Researcher: The target is a phage protein from Clostridium butyricum, possibly just one domain of it, and the binder is a 92-residue minibinder.

Target sequence: MNGFNEEVFIPEKIRSGANIPVKVSEVDLKAAESIKEMQPVYYNSTSKEFTIKSENGELYGFSAVASEVSEENISKTQIPVYLSGEFYKSSVKDVLANEEDVNALAILARKLGIFLE

Starting binder: SKMLKDMKKVAKLTAFPGDAQDLYNILRVLSKKKDSMSKKQLKAIAKKAAAKIAKKGKPKKAKRIEKAANIAIKYLSYSPAEIIVMINQARQ

The two are predicted to dock like this:
Amino acid sequence: MNGFNEEVFIPEKIRSGANIPVKVSEVDLKAAESIKEMQPVYYNSTSKEFTIKSENGELYGFSAVASEVSEENISKTQIPVYLSGEFYKSSVKDVLANEEDVNALAILARKLGIFLE
Amino acid sequence: SKMLKDMKKVAKLTAFPGDAQDLYNILRVLSKKKDSMSKKQLKAIAKKAAAKIAKKGKPKKAKRIEKAANIAIKYLSYSPAEIIVMINQARQ
Repeated sequence: MNGFNEEVFIPEKIRSGANIPVKVSEVDLKAAESIKEMQPVYYNSTSKEFTIKSENGELYGFSAVASEVSEENISKTQIPVYLSGEFYKSSVKDVLANEEDVNALAILARKLGIFLE
Repeated sequence: SKMLKDMKKVAKLTAFPGDAQDLYNILRVLSKKKDSMSKKQLKAIAKKAAAKIAKKGKPKKAKRIEKAANIAIKYLSYSPAEIIVMINQARQ
């Protein structure tokens, strides 16, 4: 069994299972936007920047925290980002406004080892 | 287990939007210093960081975040991001 401790915590609201180990990293987001827990995070290979905007970006992972716009994050905010694991589709519904269908996001995420189920 | 109980306490202390990010920011500072400082010294840094939150007019948040950080210091063998994952898994 691969994991960072021997006890498996399975939250009812975001993780759908523990068959795929959760991997996490940190990223510096381009500043000035609020993010919600499970916000999709994209990498723009042209600008070399992480962003929550999907335009011209490749899906990288999903935010493990909510973060509010504040004067402290005028330039950049570092956040922890899920890179793998099994999560409920419902965990991202509150994040997606009118820009992306949850099913389309699930298809992209699956290529990374992130399963929205 | 003790870790599960601790993570549940931290989850309750970080239940509002932005709390986990504020805790994460403190843990990043603590993690860089964990091998050169005692737990008492790390708690002093957490207290100083929480005081900045209080100065922004959020003293109740500052108290909760400091308490959460003090509990999380026991687990700095994990990365700050891994600690956030453990907290998120313990919410409920």

Where do they meet?

Modeller: Mainly binder helices 2 and 5 lie against target strands and loops, where hydrophobic Val24, Val65 and Pro80 mix with polar Gln78 and acidic Glu26 and Glu37. All structures and binding effects here are computed, with no experimental measurements behind them.

Researcher: What does A20P+Q89R do to the binder?

Modeller: It is a far poorer predicted binder, with no reliable pose. Ala20 rested on target Val65, and Gln89 on target Phe9 and Pro11. Proline may disrupt helix 2, though arginine could share the blame.

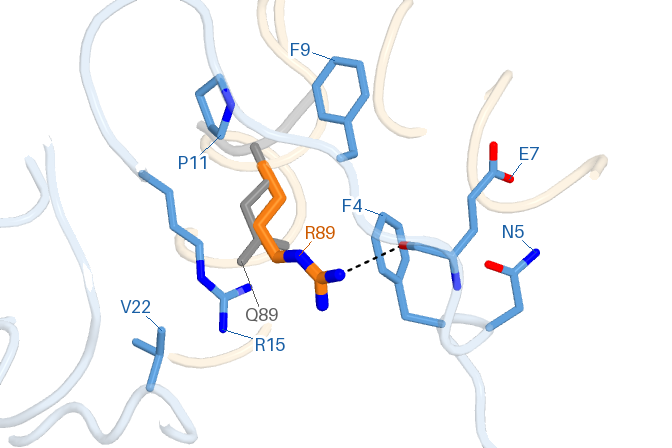
Q89R near target Phe9 and Pro11, with the old side chain gray, the new one orange and target residues blue. Dashes in these pictures mark polar contacts in a single prediction; the text follows the consensus of the predictions, so the two can differ.

Researcher: And Y78K+I84Y?

Modeller: It comes out far behind in the prediction, without a dependable placement. Tyr78 hydrogen-bonded to the backbone of target Phe4, and Ile84 covered target Pro80, where tyrosine may be too bulky.

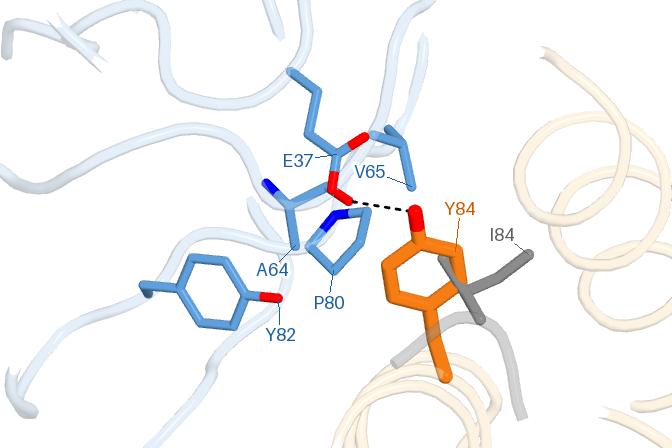
I84Y near target Ala64 and Pro80.

Researcher: What about A20K+Q41E?

Modeller: This step is predicted to boost binding and becomes the running best. Lys20 keeps the contact with target Val65 and adds a salt bridge to target Glu37, as does binder Arg91. Glu41 makes no lasting contact, so charge pairing at Glu37 is the likelier explanation.

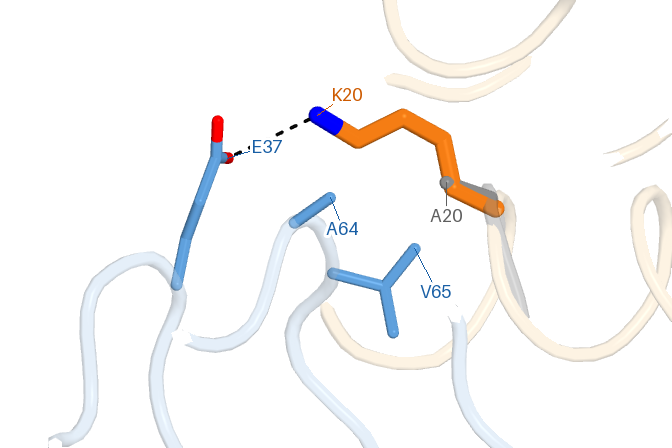
A20K near target Glu37 and Val65.

Researcher: Building on that, V85Y+N88D?

Modeller: Predicted binding diminishes sharply. Tyr85 loses valine's contact with target Val24, and the pose moves. Asn88 hydrogen-bonded to target Glu37, Tyr82 and the Ala64 backbone; aspartate, lacking an amide donor, keeps only Tyr82.

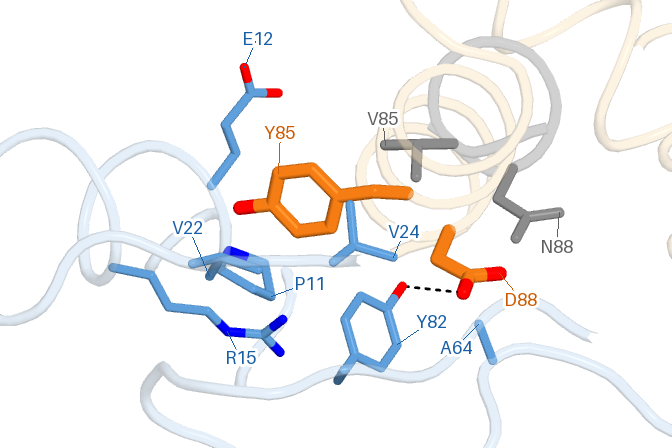
V85Y+N88D near target Val24, Ala64 and Tyr82.

Researcher: How does Q21L+V85L fare?

Modeller: It falls far behind in the prediction. Leu21 touches target Val65 but cannot make glutamine's hydrogen bond to the target Gln78 backbone. In helix 5, Leu85 trades target Val24 for Ile14. Either change could be costly.

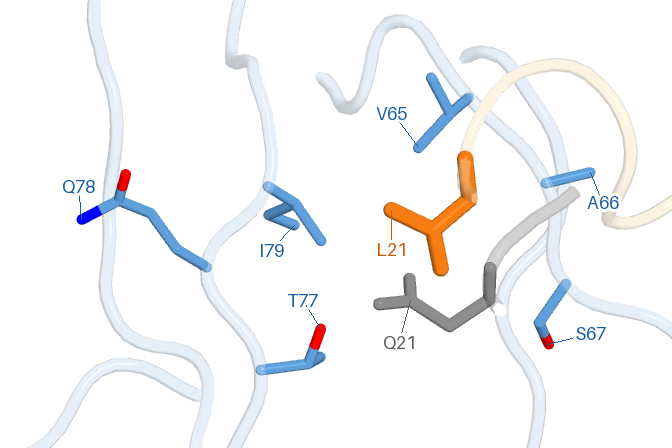
Q21L near target Val65, Ser67 and Gln78.

Researcher: And Y24R+R91Q?

Modeller: That is a much poorer predicted binder, in an altered pose. Arg24 pairs with target Glu26 but gives up tyrosine's packing on target Ile79 and Pro80, while Gln91 loses the bridge to target Glu37. The new charge pair apparently cannot compensate.

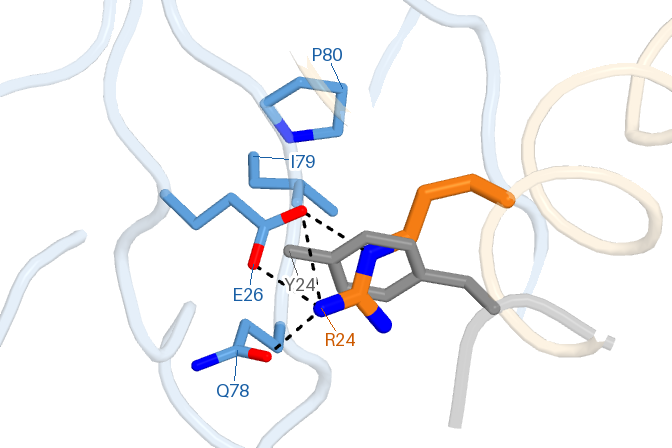
Y24R near target Glu26, Ile79 and Pro80.

Researcher: What happens with G18K+V85W?

Modeller: It is predicted to diminish binding greatly. Loop residue Lys18 reaches target Glu68 without a salt bridge. Trp85 loses target Val24, as tyrosine and leucine did, suggesting that large side chains fit poorly here.

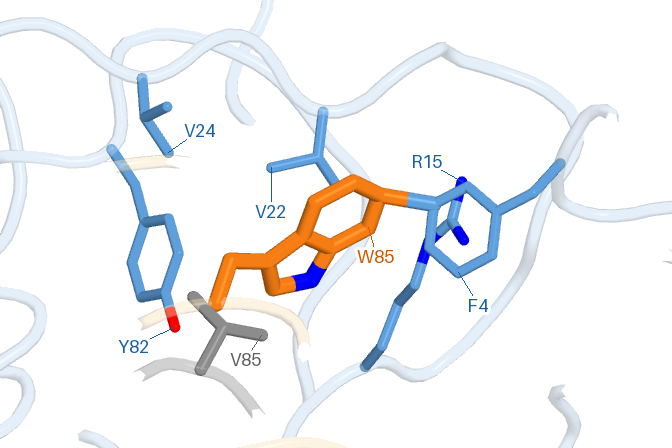
V85W near target Val22, Val24 and Tyr82.

Researcher: And I84A+N88G?

Modeller: The prediction puts it far behind, with no trustworthy pose. Trimming both side chains removes Ile84's cover over target Pro80 and Asn88's hydrogen bonds, and glycine may also loosen helix 5.

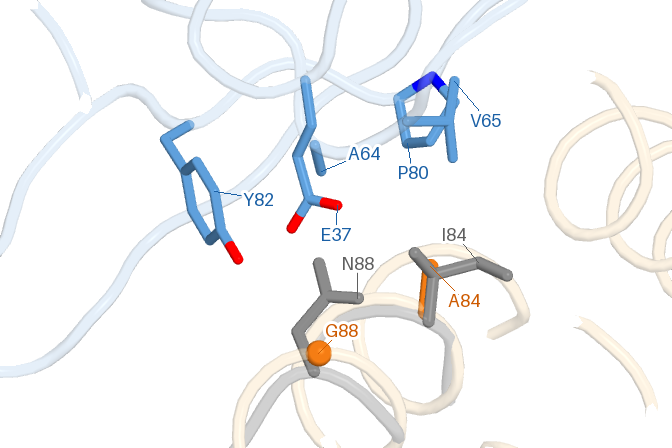
I84A+N88G laid onto the earlier design's pose, near target Ala64, Pro80 and Tyr82.

Researcher: What of K20L+Y24W?

Modeller: It is a far poorer predicted binder and finds no convincing position. Leucine cannot pair with target Glu37, and tryptophan may not fit where Tyr24 lay across target Glu26 and Gln78 to Pro80.

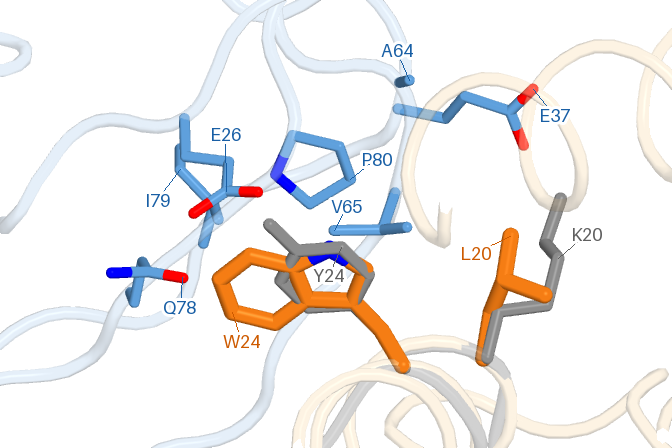
K20L+Y24W laid onto the earlier design's pose, near target Glu37, Gln78 and Pro80.

Researcher: How about S77K+V85A?

Modeller: It comes out ahead in the prediction and is the new running best. Position 77 makes no steady contact before or after. Ala85 only grazes target Val24 and Tyr82, but binder Ala81 gains target Pro80 and binder Glu82 gains Val24. The smaller side chain may let helix 5 settle closer.

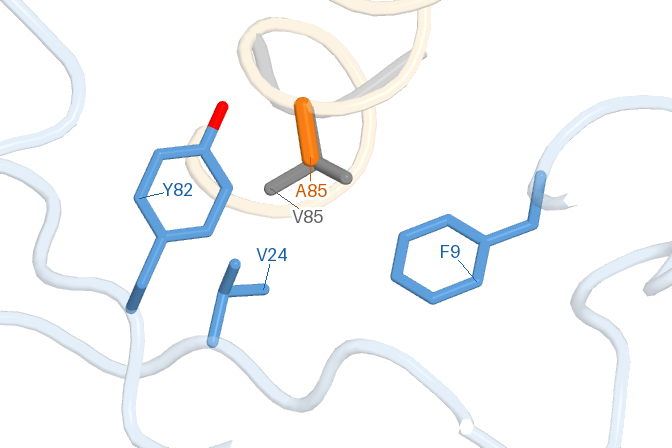
V85A near target Val24 and Tyr82, with the old binder laid onto the new pose.

Researcher: From there, K20A+E41Q?

Modeller: This reversal is predicted to diminish binding. Ala20 still touches target Val65, but the pose changes and both Lys20's and Arg91's bridges to target Glu37 vanish. That supports the charge-pairing explanation, though position 41 changes too.

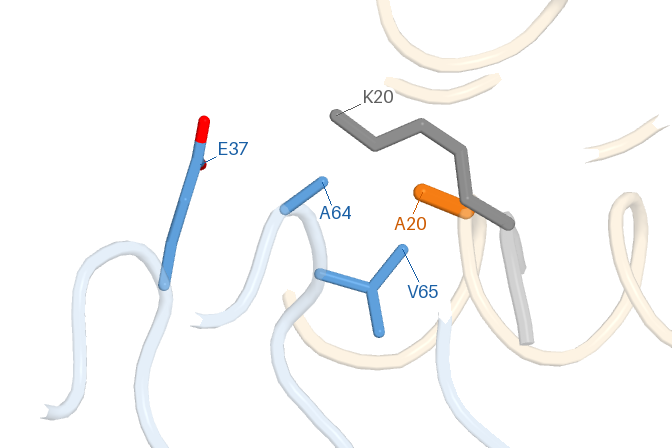
K20A near target Glu37 and Val65.

Researcher: And K56E+A85V?

Modeller: It is a poorer predicted binder. In helix 3, Lys56's salt bridge to target Glu72 gives way to like charges side by side. Val85 regains its own packing, but the contacts Ala81 and Glu82 had gained disappear. Both effects may contribute.

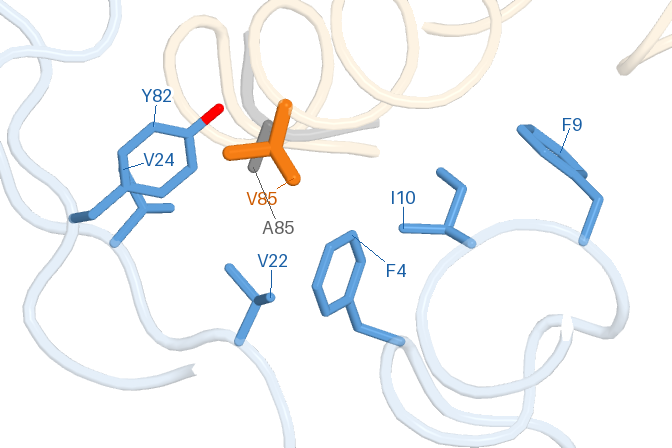
A85V near target Val22, Val24 and Tyr82.

Researcher: What does A81K+I84T do?

Modeller: It lands far behind in the prediction, with no reliable pose. Ala81 sat on target Val24 and Pro80, and Ile84 on target Ala64 and Pro80. Charged or polar side chains probably suit this hydrophobic patch badly.

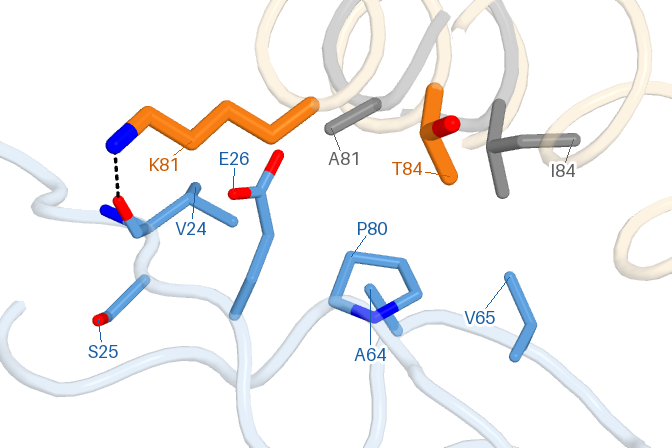
A81K+I84T near target Val24, Ala64 and Pro80.

Researcher: And Y78L+N88K?

Modeller: Predicted binding is greatly diminished, and the placement is uncertain. Tyr78 has no steady target contact in the running best, so suspicion falls on losing Asn88's hydrogen bonds to target Ala64 and Tyr82.

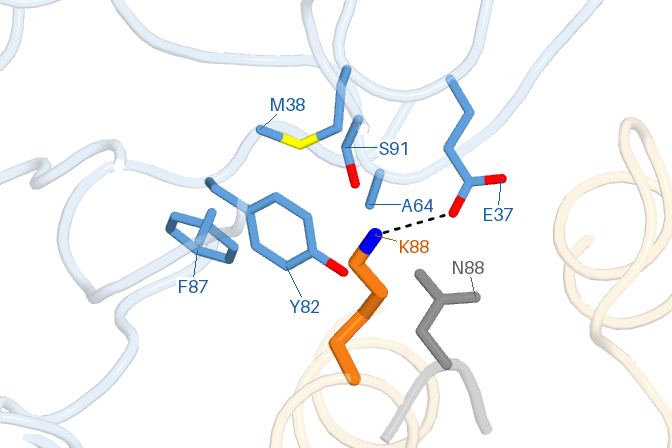
N88K near target Ala64 and Tyr82.

Researcher: How does R28H+R91G compare?

Modeller: It comes out behind in the prediction, and the pose shifts. His28 keeps a hydrogen bond to target Gln78 and adds one to target Glu26. Gly91 forfeits the bridge to target Glu37, plausibly the greater cost.

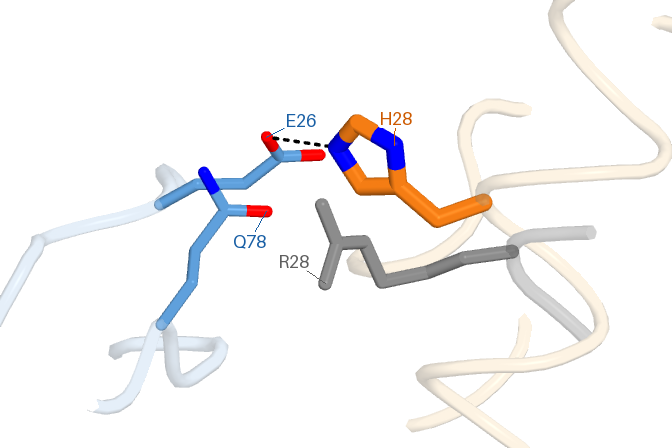
R28H near target Glu26 and Gln78.

Researcher: What about K20R+A81V?

Modeller: Predicted binding is essentially unchanged, so the running best stays. Arg20 preserves the bridge to target Glu37 but loses target Val65. Val81 adds target Ser25 and Glu26, while binder Glu82 loses target Val24. Gains and losses may cancel.

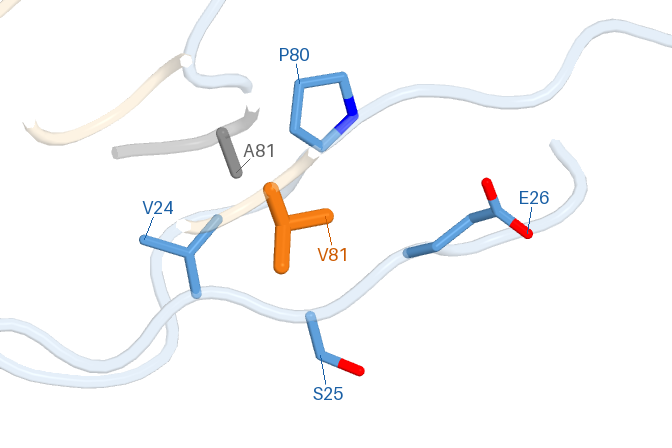
A81V near target Val24, Ser25, Glu26 and Pro80.

Researcher: And Q21R+N88Q?

Modeller: It is a much poorer predicted binder, lacking a dependable pose. Gln21 and Asn88 both hydrogen-bonded to target backbone, at Gln78 and Ala64 respectively, and longer side chains may overshoot.

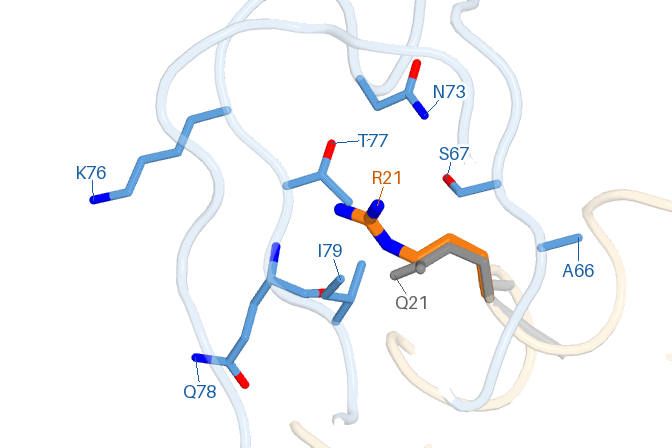
Q21R laid onto the earlier design's pose, near target Ser67 and Gln78.

Researcher: What of Q21N+N88K?

Modeller: This also comes out far behind in the prediction, without a convincing pose. Asn21 may fall short of the target Gln78 backbone, and Lys88 cannot mimic asparagine's amide. Their separate effects are unknown.

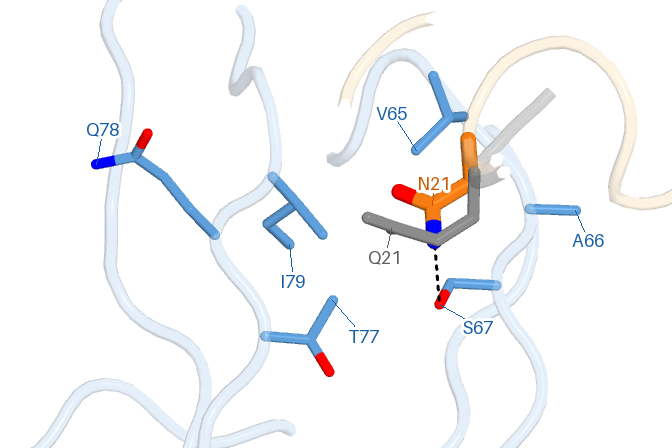
Q21N near target Ser67 and Gln78.

Researcher: And F16E+P17F?

Modeller: It is a better predicted binder and becomes the running best. Neither loop position had steady target contact, but Phe17 now lies on target Ala66, Ser67 and Glu68, while Glu16 stays clear. Binder Tyr24 and Arg28 lose hydrogen bonds to target Gln78 and engage target Glu26 more. The added aromatic packing probably helps, although it is not isolated.

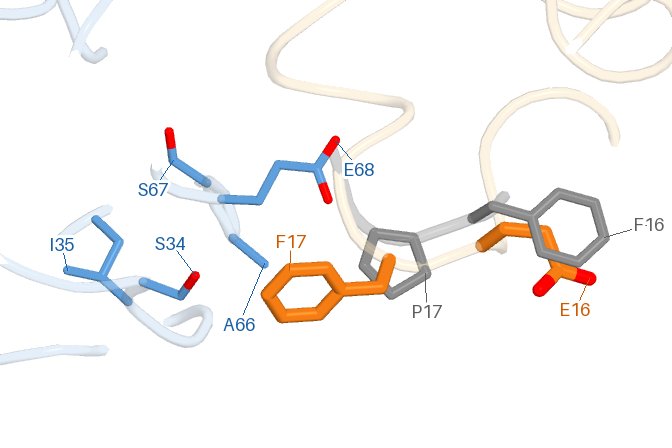
F16E+P17F near target Ala66, Ser67 and Glu68.

Researcher: Which design is best overall?

Modeller: That one, carrying F16E+P17F+A20K+Q41E+S77K+V85A. It comes out far ahead of the start in the prediction, with a confidently modelled interface.

Final binder: SKMLKDMKKVAKLTAEFGDKQDLYNILRVLSKKKDSMSKKELKAIAKKAAAKIAKKGKPKKAKRIEKAANIAIKYLKYSPAEIIAMINQARQ

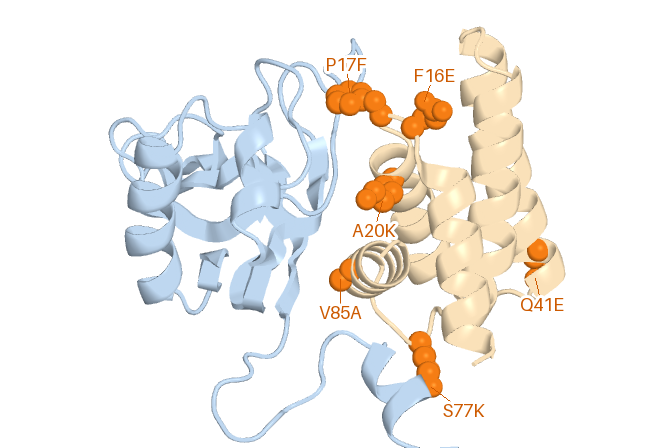
The whole final complex, with the target pale blue, the binder pale orange and side chains that differ from the start as orange spheres.

Researcher: So what does this target want from a binder?

Modeller: The predictions favor positive charges facing its glutamates: lysine or arginine at binder position 20 and Arg91 for target Glu37, Lys56 for target Glu72, and Arg28 for target Glu26. They favor binder Gln21 and Asn88, whose amides reach the target backbone, and Tyr24 and Ile84 packed on target Pro80. Near target Val24, they favor small hydrophobic side chains, alanine or valine at binder position 81 and alanine at 85, with binder Phe17 covering the target's Ala66 to Glu68 loop.

They disfavor bulk at binder position 85, polar or charged replacements at 81 and 84, an acid facing target Glu72, and replacing either amide. Because substitutions come in pairs, each single-position preference remains an inference.